Mutating a nanobody against a Streptomyces MoaF-related protein

The target was a MoaF-related domain-containing protein from Streptomyces, possibly a single domain of it: MDTIGQTWAVDFGVDTPLGAGPFVATIRFDSTSKAVIVVTKGPGTLQGLTQNITYTSTRLRPCQYAITWHEPKTGAYVTQVEDFTARRVYDNILYGTKFFHMTGKLSRVR

The binder was a nanobody, which started as: QVQLVESGGGLVQVGGSLRLSCVVSGSGFYFSTIGWYRQAPGKRREMVADISFNKPPKYAGSVKGRFTISRDNAKKTSYLQMNNVKPEDTGVYYCRLKDDFDYWGQGTQVTVSS

Modelled complex:
């Protein structure tokens, strides 16, 4: 599955480990290794956070990928499983000794 | 290694204003709580204000409405805007970063004179 040039939203629901209230982010895939992440809904200073990332992607099976990146603004390391068939994201965020697990619903924005 | 450096302290007249800064170096800032504490001679160190990455700021009752805490994540800096200062605001002001560990700065003196 080719996602280059597409923007996808991940809706993590409410009451995530990162705080109360809705958490939604978008990923715009600019190339096989470059993307833009935007937190469109999030608690506190996470609201509106925009990051240009360099990611690596491993295809696990058709339309299912494990992607990993370092966040230049937060300093976190993220490993995310994207299942475009089931429309699920499994997100793992490591920051120092803090480790955040959350699951989201994937949908195409454009 | 995390280091905190406060600045902006000094002499200020009653009713005046002063802005304190705390610059954090090293790792850790974005997902932590940063706060300001103060200690007057002969008294315990007390919380003045704190701000986390995901919640509204909190203030001690004695400064609410007069002081404002903020953070600039890009500069890894917290600010404490002190307005309408009173003699009881005199003391050493400390910046605190709470993450997995508890880090403190060296402090900056604020002296309120009439």
């Amino acid at each position: 599955m080719d996602t280059i040039g597409q923007t996808w939203a991940v809706d993590f629901g409410v009451d995530t480990p990162l705080g109360a209230g809705p958490f939604v982010a978008t990923i715009r895939f600019d190339s096989t290794s470059k993307a833009v992440i935007v937190v469109t809904k999030g608690p506190g200073t996470l609201q509106g956070l925009t990051q240009n990332i360099t990611y690596t992607s491993t295809r696990l099976r058709p339309c299912q990928y494990a992607i990993t990146w370092h966040e230049p603004k937060t300093g976190a390391y993220v490993t995310q499983v994207e299942d475009f068939t089931a429309r699920r994201v499994y997100d793992n965020i490591l920051y120092g000794t803090k480790f955040f697990h959350m699951t989201g619903k994937l949908s195409r924005v454009r | 290694q995390v280091q905190l450096v406060e600045s902006g302290g000094g002499l200020v007249q009653v009713g005046g204003s002063l802005r304190l800064s705390c610059v954090v170096s090293g790792s850790g800032f974005y997902f932590s709580t940063i706060g300001w504490y103060r200690q007057a001679p002969g008294k315990r160190r007390e919380m003045v204000a704190d701000i986390s990455f995901n919640k509204p700021p909190k203030y001690a009752g004695s400064v609410k409405g007069r002081f404002t805490i903020s953070r600039d994540n890009a500069k890894k800096t917290s600010y404490l805007q002190m307005n309408n200062v009173k003699p009881e605001d005199t003391g050493v002001y400390y910046c605190r970063l709470k993450d997995d560990f508890d880090y403190w700065g060296q402090g900056t003196q604020v002296t309120v004179s009439s």

The site took in the target's strand residues Leu18, Leu49, Gly75, Tyr95, Lys98 and Phe100, along with loops at Pro43 to Leu46, Pro72 to Thr74, and Gly96 to Thr97. Numbering ran sequentially along each chain, with no antibody scheme. All structures and binding effects here were computed, and only experiments could confirm them. Each design was compared with the parent sequence, meaning the best one up to that point.

The first design put tyrosine in place of Gly28, in the binder's CDR1 loop. The glycine had no assignable contacts, since the starting nanobody could not be placed reliably on the target. Predicted binding was improved. Tyr28 lay against the target's Thr74 and Gly75, probably supplying a broad surface where there had been no side chain. This became the parent sequence.

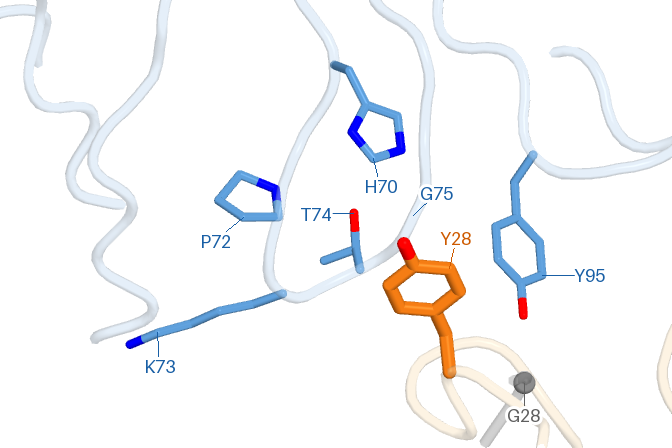
Tyrosine (orange) in place of Gly28 (gray, old binder overlaid on the new pose) is shown near target Thr74, Gly75 and Tyr95 (blue). The close-ups each come from a single predicted structure, whose polar contacts are dashed; a bond that most other predictions lack is treated as absent in the text.

Next came aspartate in place of that Tyr28, the ring beside target Thr74 and Gly75. The design was predicted to bind worse. Asp28 touched Gly75 and Tyr95 but not Thr74. Although binder residues 29 and 30 gained hydrogen bonds, binder Asp99 lost hold of target Tyr95 and Asn73 slipped off target Thr45. A small, charged group seemed a poor substitute for the ring.

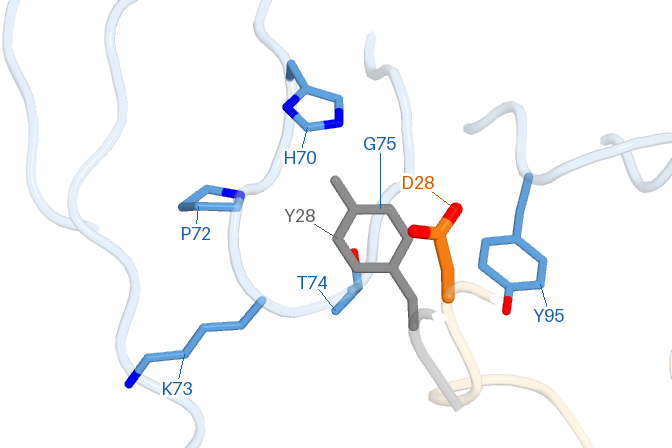
Aspartate in place of Tyr28 is shown with target Thr74, Gly75 and Tyr95.

In CDR2, isoleucine went in place of Asn54, which had rested against target Leu18 and hydrogen-bonded to its backbone. The predicted loss was large, and no dependable binding mode remained. Isoleucine's side chain cannot form that bond, and its branching may also have fitted the loop badly.

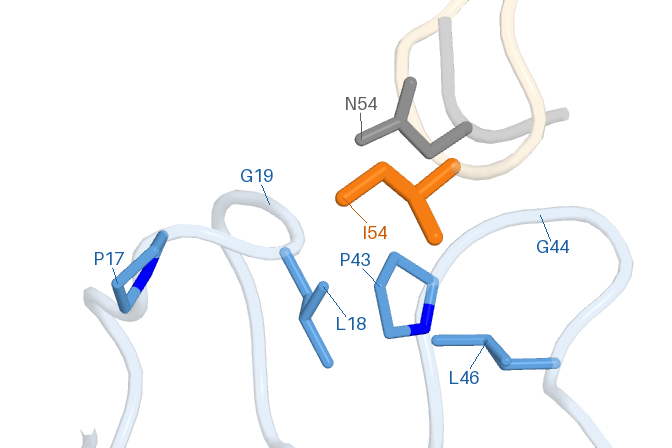
Isoleucine in place of Asn54 is shown with target Leu18, Gly19 and Pro43.

One design combined phenylalanine in place of Tyr28, methionine in place of Tyr30 and serine in place of Asn54. Tyr28 had touched target Thr74 and Gly75, and Asn54 had bonded to Leu18. Tyr30 had contacted Thr45, Leu49 and Thr74, with a hydrogen bond to the Thr45 backbone. The modelled interaction got much weaker and its geometry became uncertain. No single mutation could be blamed.

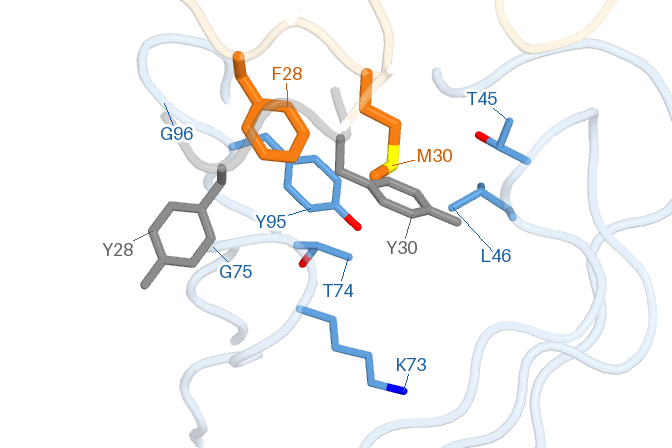
Methionine in place of Tyr30 and phenylalanine in place of Tyr28 are shown with target Thr45, Thr74 and Gly75.

Tryptophan was then tried in place of Phe31, a CDR1 residue nestled against target Thr74 and Tyr95. This was predicted to impair binding severely, and the nanobody no longer had a clear position. The larger ring system may not have fitted the space.

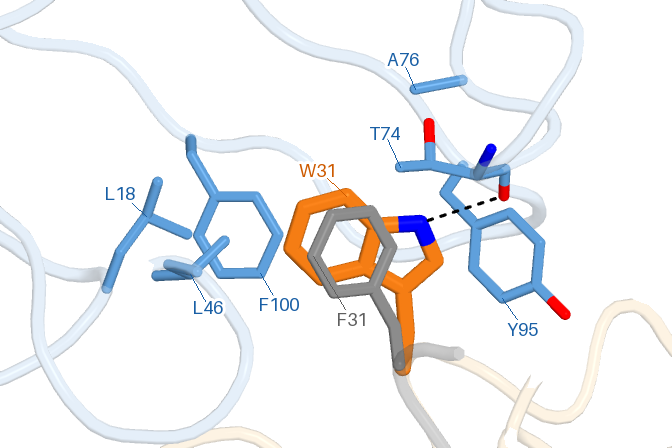
Tryptophan in place of Phe31 is shown with target Thr74, Tyr95 and Phe100.

In CDR3, tyrosine went in place of Asp100, which had touched target Thr97 and hydrogen-bonded to both its side chain and backbone. Predicted binding was reduced. Tyr100 contacted Gly96 instead, bonding to its backbone, and binder Asp99 lost a salt bridge to target Lys98. A short polar side chain apparently matched the Thr97 loop better.

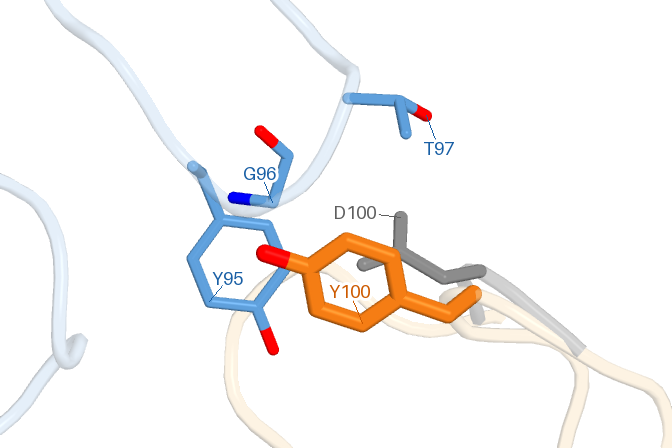
Tyrosine in place of Asp100 is shown with target Tyr95, Gly96 and Thr97.

Tyrosine in place of Asp100 appeared again, with valine in place of Phe31 and tyrosine in place of Phe53. Asp100 had bonded to target Thr97, and Phe31 had touched Thr74 and Tyr95. Phe53, in CDR2, had met Leu46 while its backbone hydrogen-bonded to Thr45. The design was predicted to bind far worse, with no trustworthy placement. Tyr100 alone had cost less, suggesting that one or both of the other mutations added to the loss.

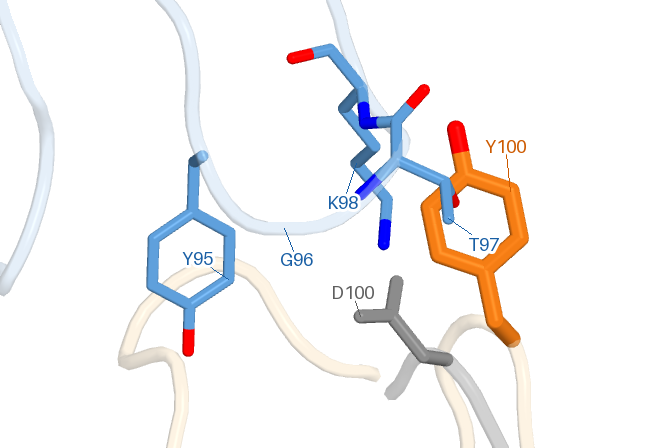
Tyrosine in place of Asp100, overlaid on the earlier pose, is shown with target Gly96, Thr97 and Lys98.

Another design had arginine in place of Tyr30, the binder's contact with target Thr45, Leu49 and Thr74. The result was a steep predicted loss and an unresolved binding mode. A flexible, charged side chain was probably ill suited to this partly hydrophobic patch.

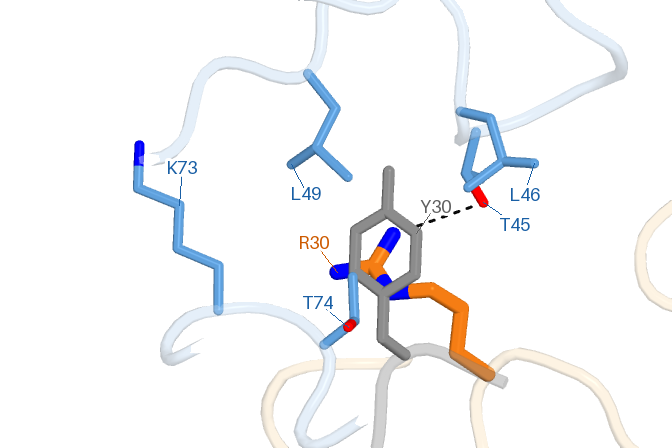
Arginine in place of Tyr30 is shown with target Thr45, Leu46, Leu49 and Thr74.

Three CDR3 mutations then came together: glutamate in place of Asp99, asparagine in place of Asp100 and tyrosine in place of Phe101. Asp99 had hydrogen-bonded to target Tyr95 and formed a salt bridge with Lys98, Asp100 had bonded to Thr97, and Phe101 had made no lasting contact. The modelled interaction got stronger. Glu99 kept the Tyr95 bond without the salt bridge, Asn100 kept the Thr97 bonds and also touched Gly96, and Tyr101 made no lasting contact either. Binder Tyr30 gained hydrogen bonds to target Thr45 and Leu46, while Asn73 lost its packing against Thr45. The credit could not be divided, and all three mutations entered the parent sequence.

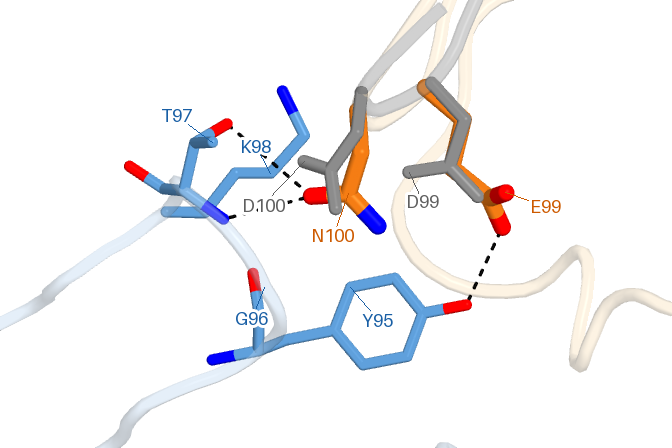
Asparagine in place of Asp100 and glutamate in place of Asp99 are shown with target Tyr95, Gly96, Thr97 and Lys98.

Phenylalanine was then put in place of Tyr30, which by now touched target Thr45, Leu46, Leu49 and Thr74 and hydrogen-bonded to Thr45 and Leu46. This brought a predicted gain. Phe30 gave up the bonds but stayed against Leu46, Leu49 and Thr74, and the binder's framework residue Asn73 settled back against Thr45. A buried hydroxyl must shed its water, and these bonds may not have repaid that cost. Phe30 joined the parent sequence.

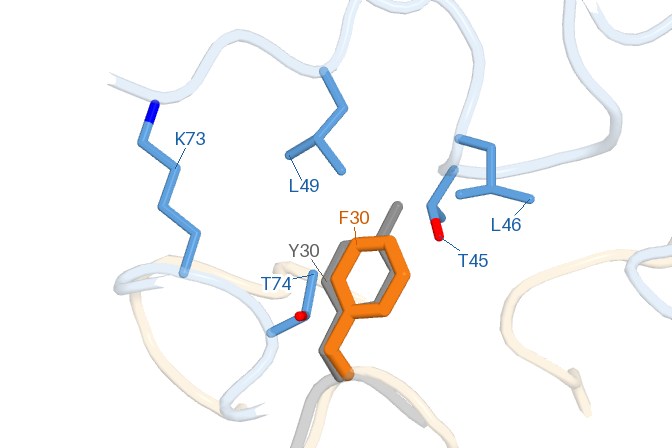
Phenylalanine in place of Tyr30 is shown with target Thr45, Leu46, Leu49 and Thr74.

Aspartate went in place of Asn54, which now touched target Pro43 as well as bonding to the Leu18 backbone. Predicted binding was sharply reduced, leaving no reliable arrangement. Aspartate has nearly the same shape, but is charged and has no amide to donate a hydrogen bond. Taken with the isoleucine result, this suggested that the amide itself mattered.

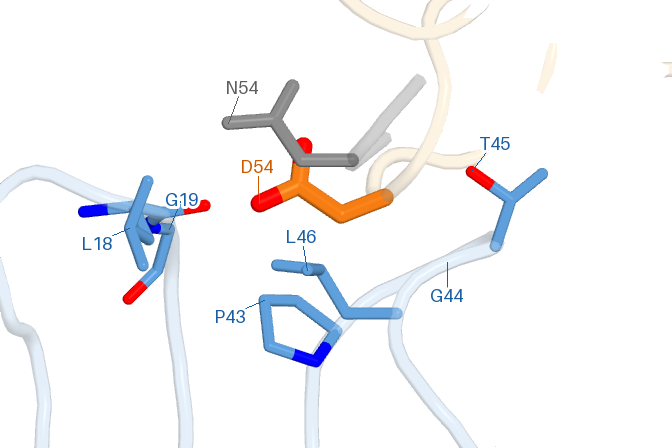
Aspartate in place of Asn54, overlaid on the earlier pose, is shown with target Leu18, Gly19 and Pro43.

A CDR1 design carried glycine in place of Ser27, leucine in place of Phe30 and tyrosine in place of Phe31. Ser27 had only grazed target Tyr95. Phe30 had met Leu46, Leu49 and Thr74, and Phe31 now reached Thr74, Tyr95, Lys98 and the target's Phe100. The mutations were predicted to impair binding greatly, and the complex was poorly defined. Altering both central rings may have spoiled their fit.

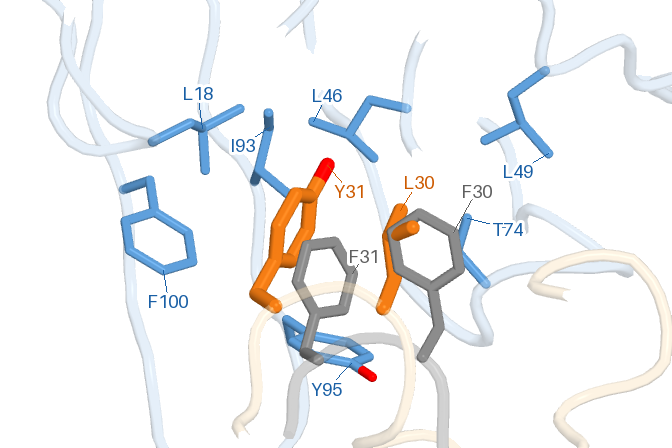
Tyrosine in place of Phe31 and leucine in place of Phe30 are shown with target Leu46, Leu49, Thr74 and Tyr95.

Valine was tried in place of Tyr28, which lay across target Thr74, Gly75 and Tyr95, its backbone bonded to Tyr95. This design was predicted to bind much worse. Val28 still touched Gly75 and Tyr95, but lost Thr74 and the bond. Binder Phe31 also came away from target Lys98 and Phe100, and Asn73 lost its packing against Thr45. As with aspartate, a short side chain seemed unable to keep the surrounding interface seated.

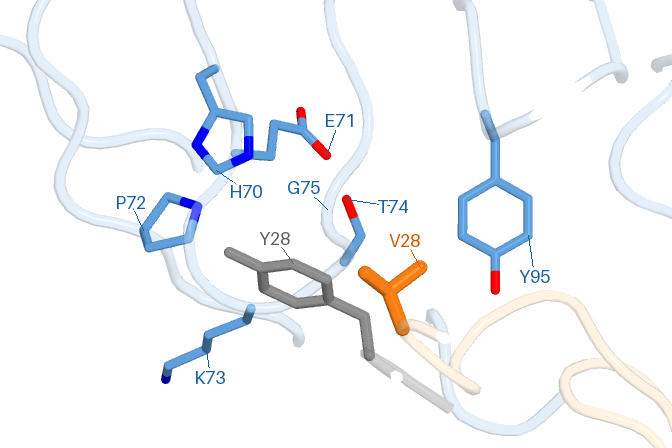
Valine in place of Tyr28 is shown with target Thr74, Gly75 and Tyr95.

Then came glutamine in place of Phe29, tyrosine in place of Phe31 and tyrosine in place of Asn100. Phe29 had just brushed target Tyr95, Phe31 had sat among Thr74, Tyr95, Lys98 and Phe100, and Asn100 had bonded to Thr97. The modelled interaction got far weaker, with no settled orientation. Tyrosine at 100 had been unfavorable before, but its share here was unknown.

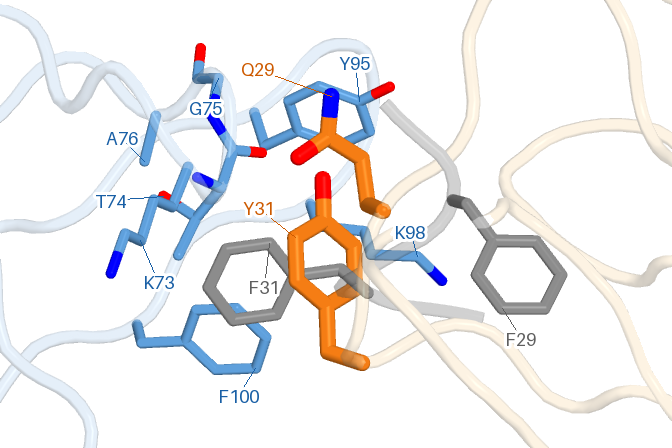
Tyrosine in place of Phe31 and glutamine in place of Phe29, overlaid on the earlier pose, are shown with target Thr74, Tyr95 and Lys98.

Another design touched all three CDRs, with glutamate in place of Phe30, tyrosine in place of Asn54 and histidine in place of Asn100. The old residues had respectively contacted target Leu46, Leu49 and Thr74; Leu18 and Pro43; and Gly96 and Thr97. A large predicted loss followed, and the binder's position was unclear. Charge beside the leucines and removal of either amide were all plausible causes.

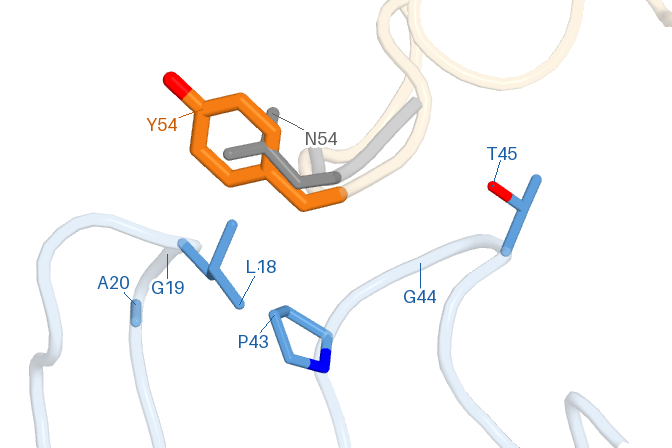
Tyrosine in place of Asn54, overlaid on the earlier pose, is shown with target Leu18, Gly19 and Pro43.

Asparagine in place of Tyr28 was combined with aspartate in place of both Glu99 and Asn100. Tyr28 had spanned target Thr74, Gly75 and Tyr95, Glu99 had bonded to Tyr95 and, through its backbone, Lys98, and Asn100 had bonded to Thr97. Predicted binding was greatly reduced. Asn28 touched only Tyr95, Asp99 hardly reached the target, and binder Asn54 lost its packing against target Leu18. Asp100 formed a salt bridge with Lys98, which apparently could not offset the lost contacts.

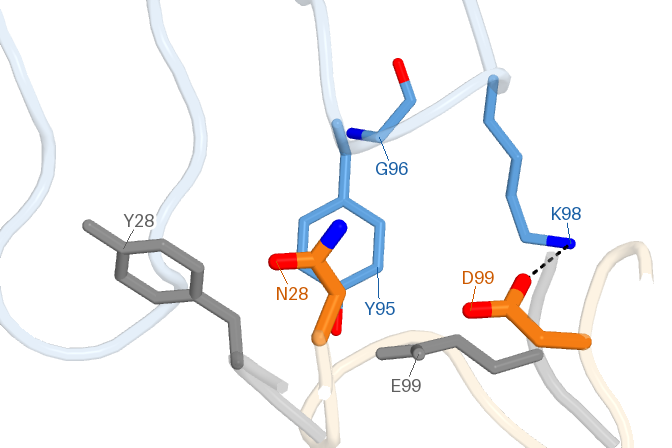
Asparagine in place of Tyr28 and aspartate in place of Glu99 are shown with target Tyr95, Gly96 and Lys98, with the old binder overlaid on the new pose.

A further design had aspartate in place of Phe53, methionine in place of Asn54 and isoleucine in place of Glu99. Phe53 had leaned on target Leu18 and Leu46 with its backbone bonded to Thr45, while Asn54 had bonded to Leu18 and Glu99 to Tyr95. It was predicted to bind far worse and could not be positioned with any certainty. Trading a ring for a charge, and polar groups for greasy ones, probably mismatched the surface.

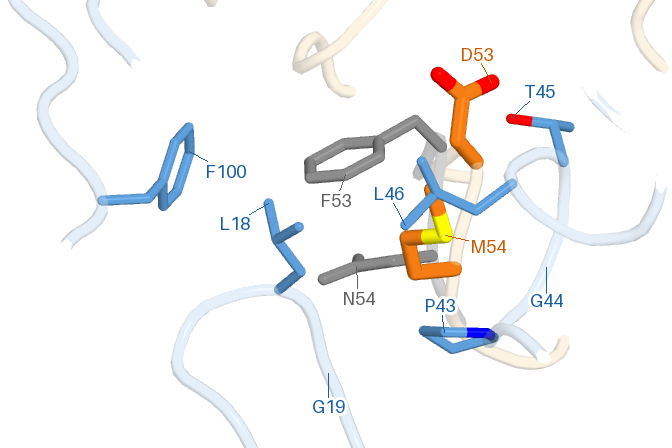
Methionine in place of Asn54 and aspartate in place of Phe53, overlaid on the earlier pose, are shown with target Leu18, Thr45 and Leu46.

Methionine went in place of both Phe30 and Phe31, with serine in place of Asn54. The rings had covered target residues including Leu46, Leu49, Thr74 and Tyr95, and Asn54 had bonded to Leu18. The predicted loss was severe, with no credible binding mode. Flexible methionines may have been poor replacements for flat rings, though the serine could equally have been responsible.

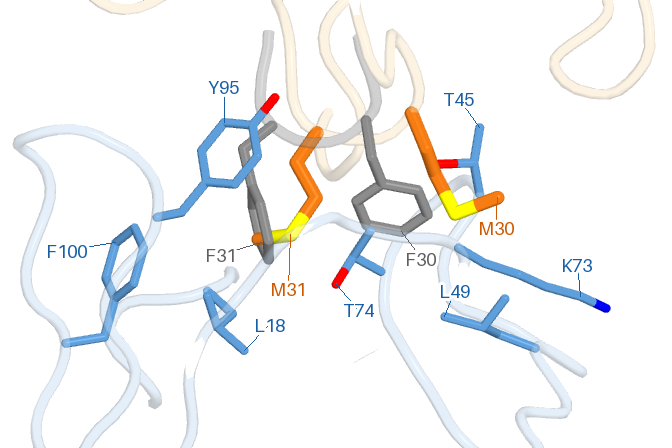
Methionines in place of Phe31 and Phe30 are shown with target Leu49, Thr74, Tyr95 and Phe100.

Threonine in place of Tyr28 came with tyrosine in place of Phe31 and arginine in place of Glu99. All three old residues had touched target Tyr95, with Tyr28 also covering Thr74 and Gly75, and Phe31 reaching Thr74, Lys98 and Phe100. The modelled interaction got much weaker. Thr28 bonded to Tyr95 but left Thr74 and Gly75, Arg99 only skimmed Tyr95 and Gly96, and binder Asn100 lost its bond to the Thr97 backbone. Tyr31 actually extended its contacts to Leu18 and Leu46, so the loss may have arisen elsewhere.

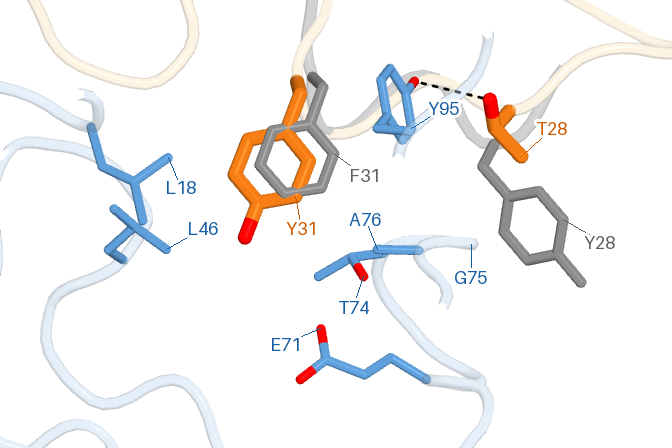
Tyrosine in place of Phe31 and threonine in place of Tyr28 are shown with target Leu18, Leu46, Thr74 and Tyr95.

The best design overall carried Tyr28, Phe30, Glu99, Asn100 and Tyr101. It was predicted to bind far better than the starting nanobody, through a confidently modelled interface.

Its sequence was: QVQLVESGGGLVQVGGSLRLSCVVSGSYFFFSTIGWYRQAPGKRREMVADISFNKPPKYAGSVKGRFTISRDNAKKTSYLQMNNVKPEDTGVYYCRLKENYDYWGQGTQVTVSS

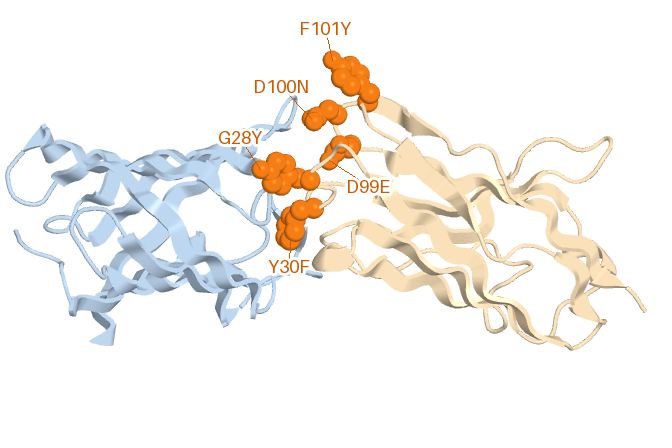
The whole complex is shown with the target in pale blue, the binder in pale orange and side chains differing from the start as orange spheres.

The predictions favored an aromatic CDR1: tyrosine at 28 across target Thr74, Gly75 and Tyr95, phenylalanine at 30 against Leu46 and Leu49, and phenylalanine at 31 among Thr74, Tyr95, Lys98 and Phe100. In CDR2 they favored keeping asparagine at 54 for the target's Leu18 backbone. Binder Phe53, never mutated alone, covered Leu18 and Leu46, while framework residues Arg71 and Asn73 met target Thr45. In CDR3, the favored combination had glutamate at 99 bonding to target Tyr95 and asparagine at 100 bonding to Thr97.

The predictions went against short side chains at binder position 28, arginine at 30, tryptophan at 31, isoleucine or aspartate at 54, and tyrosine at 100. Extra hydrogen bonds or a new salt bridge did not guarantee a predicted gain. What the modelled site seemed to want was well-fitted rings on its hydrophobic surface, with polar side chains matched to the Leu18 backbone, Tyr95 and Thr97.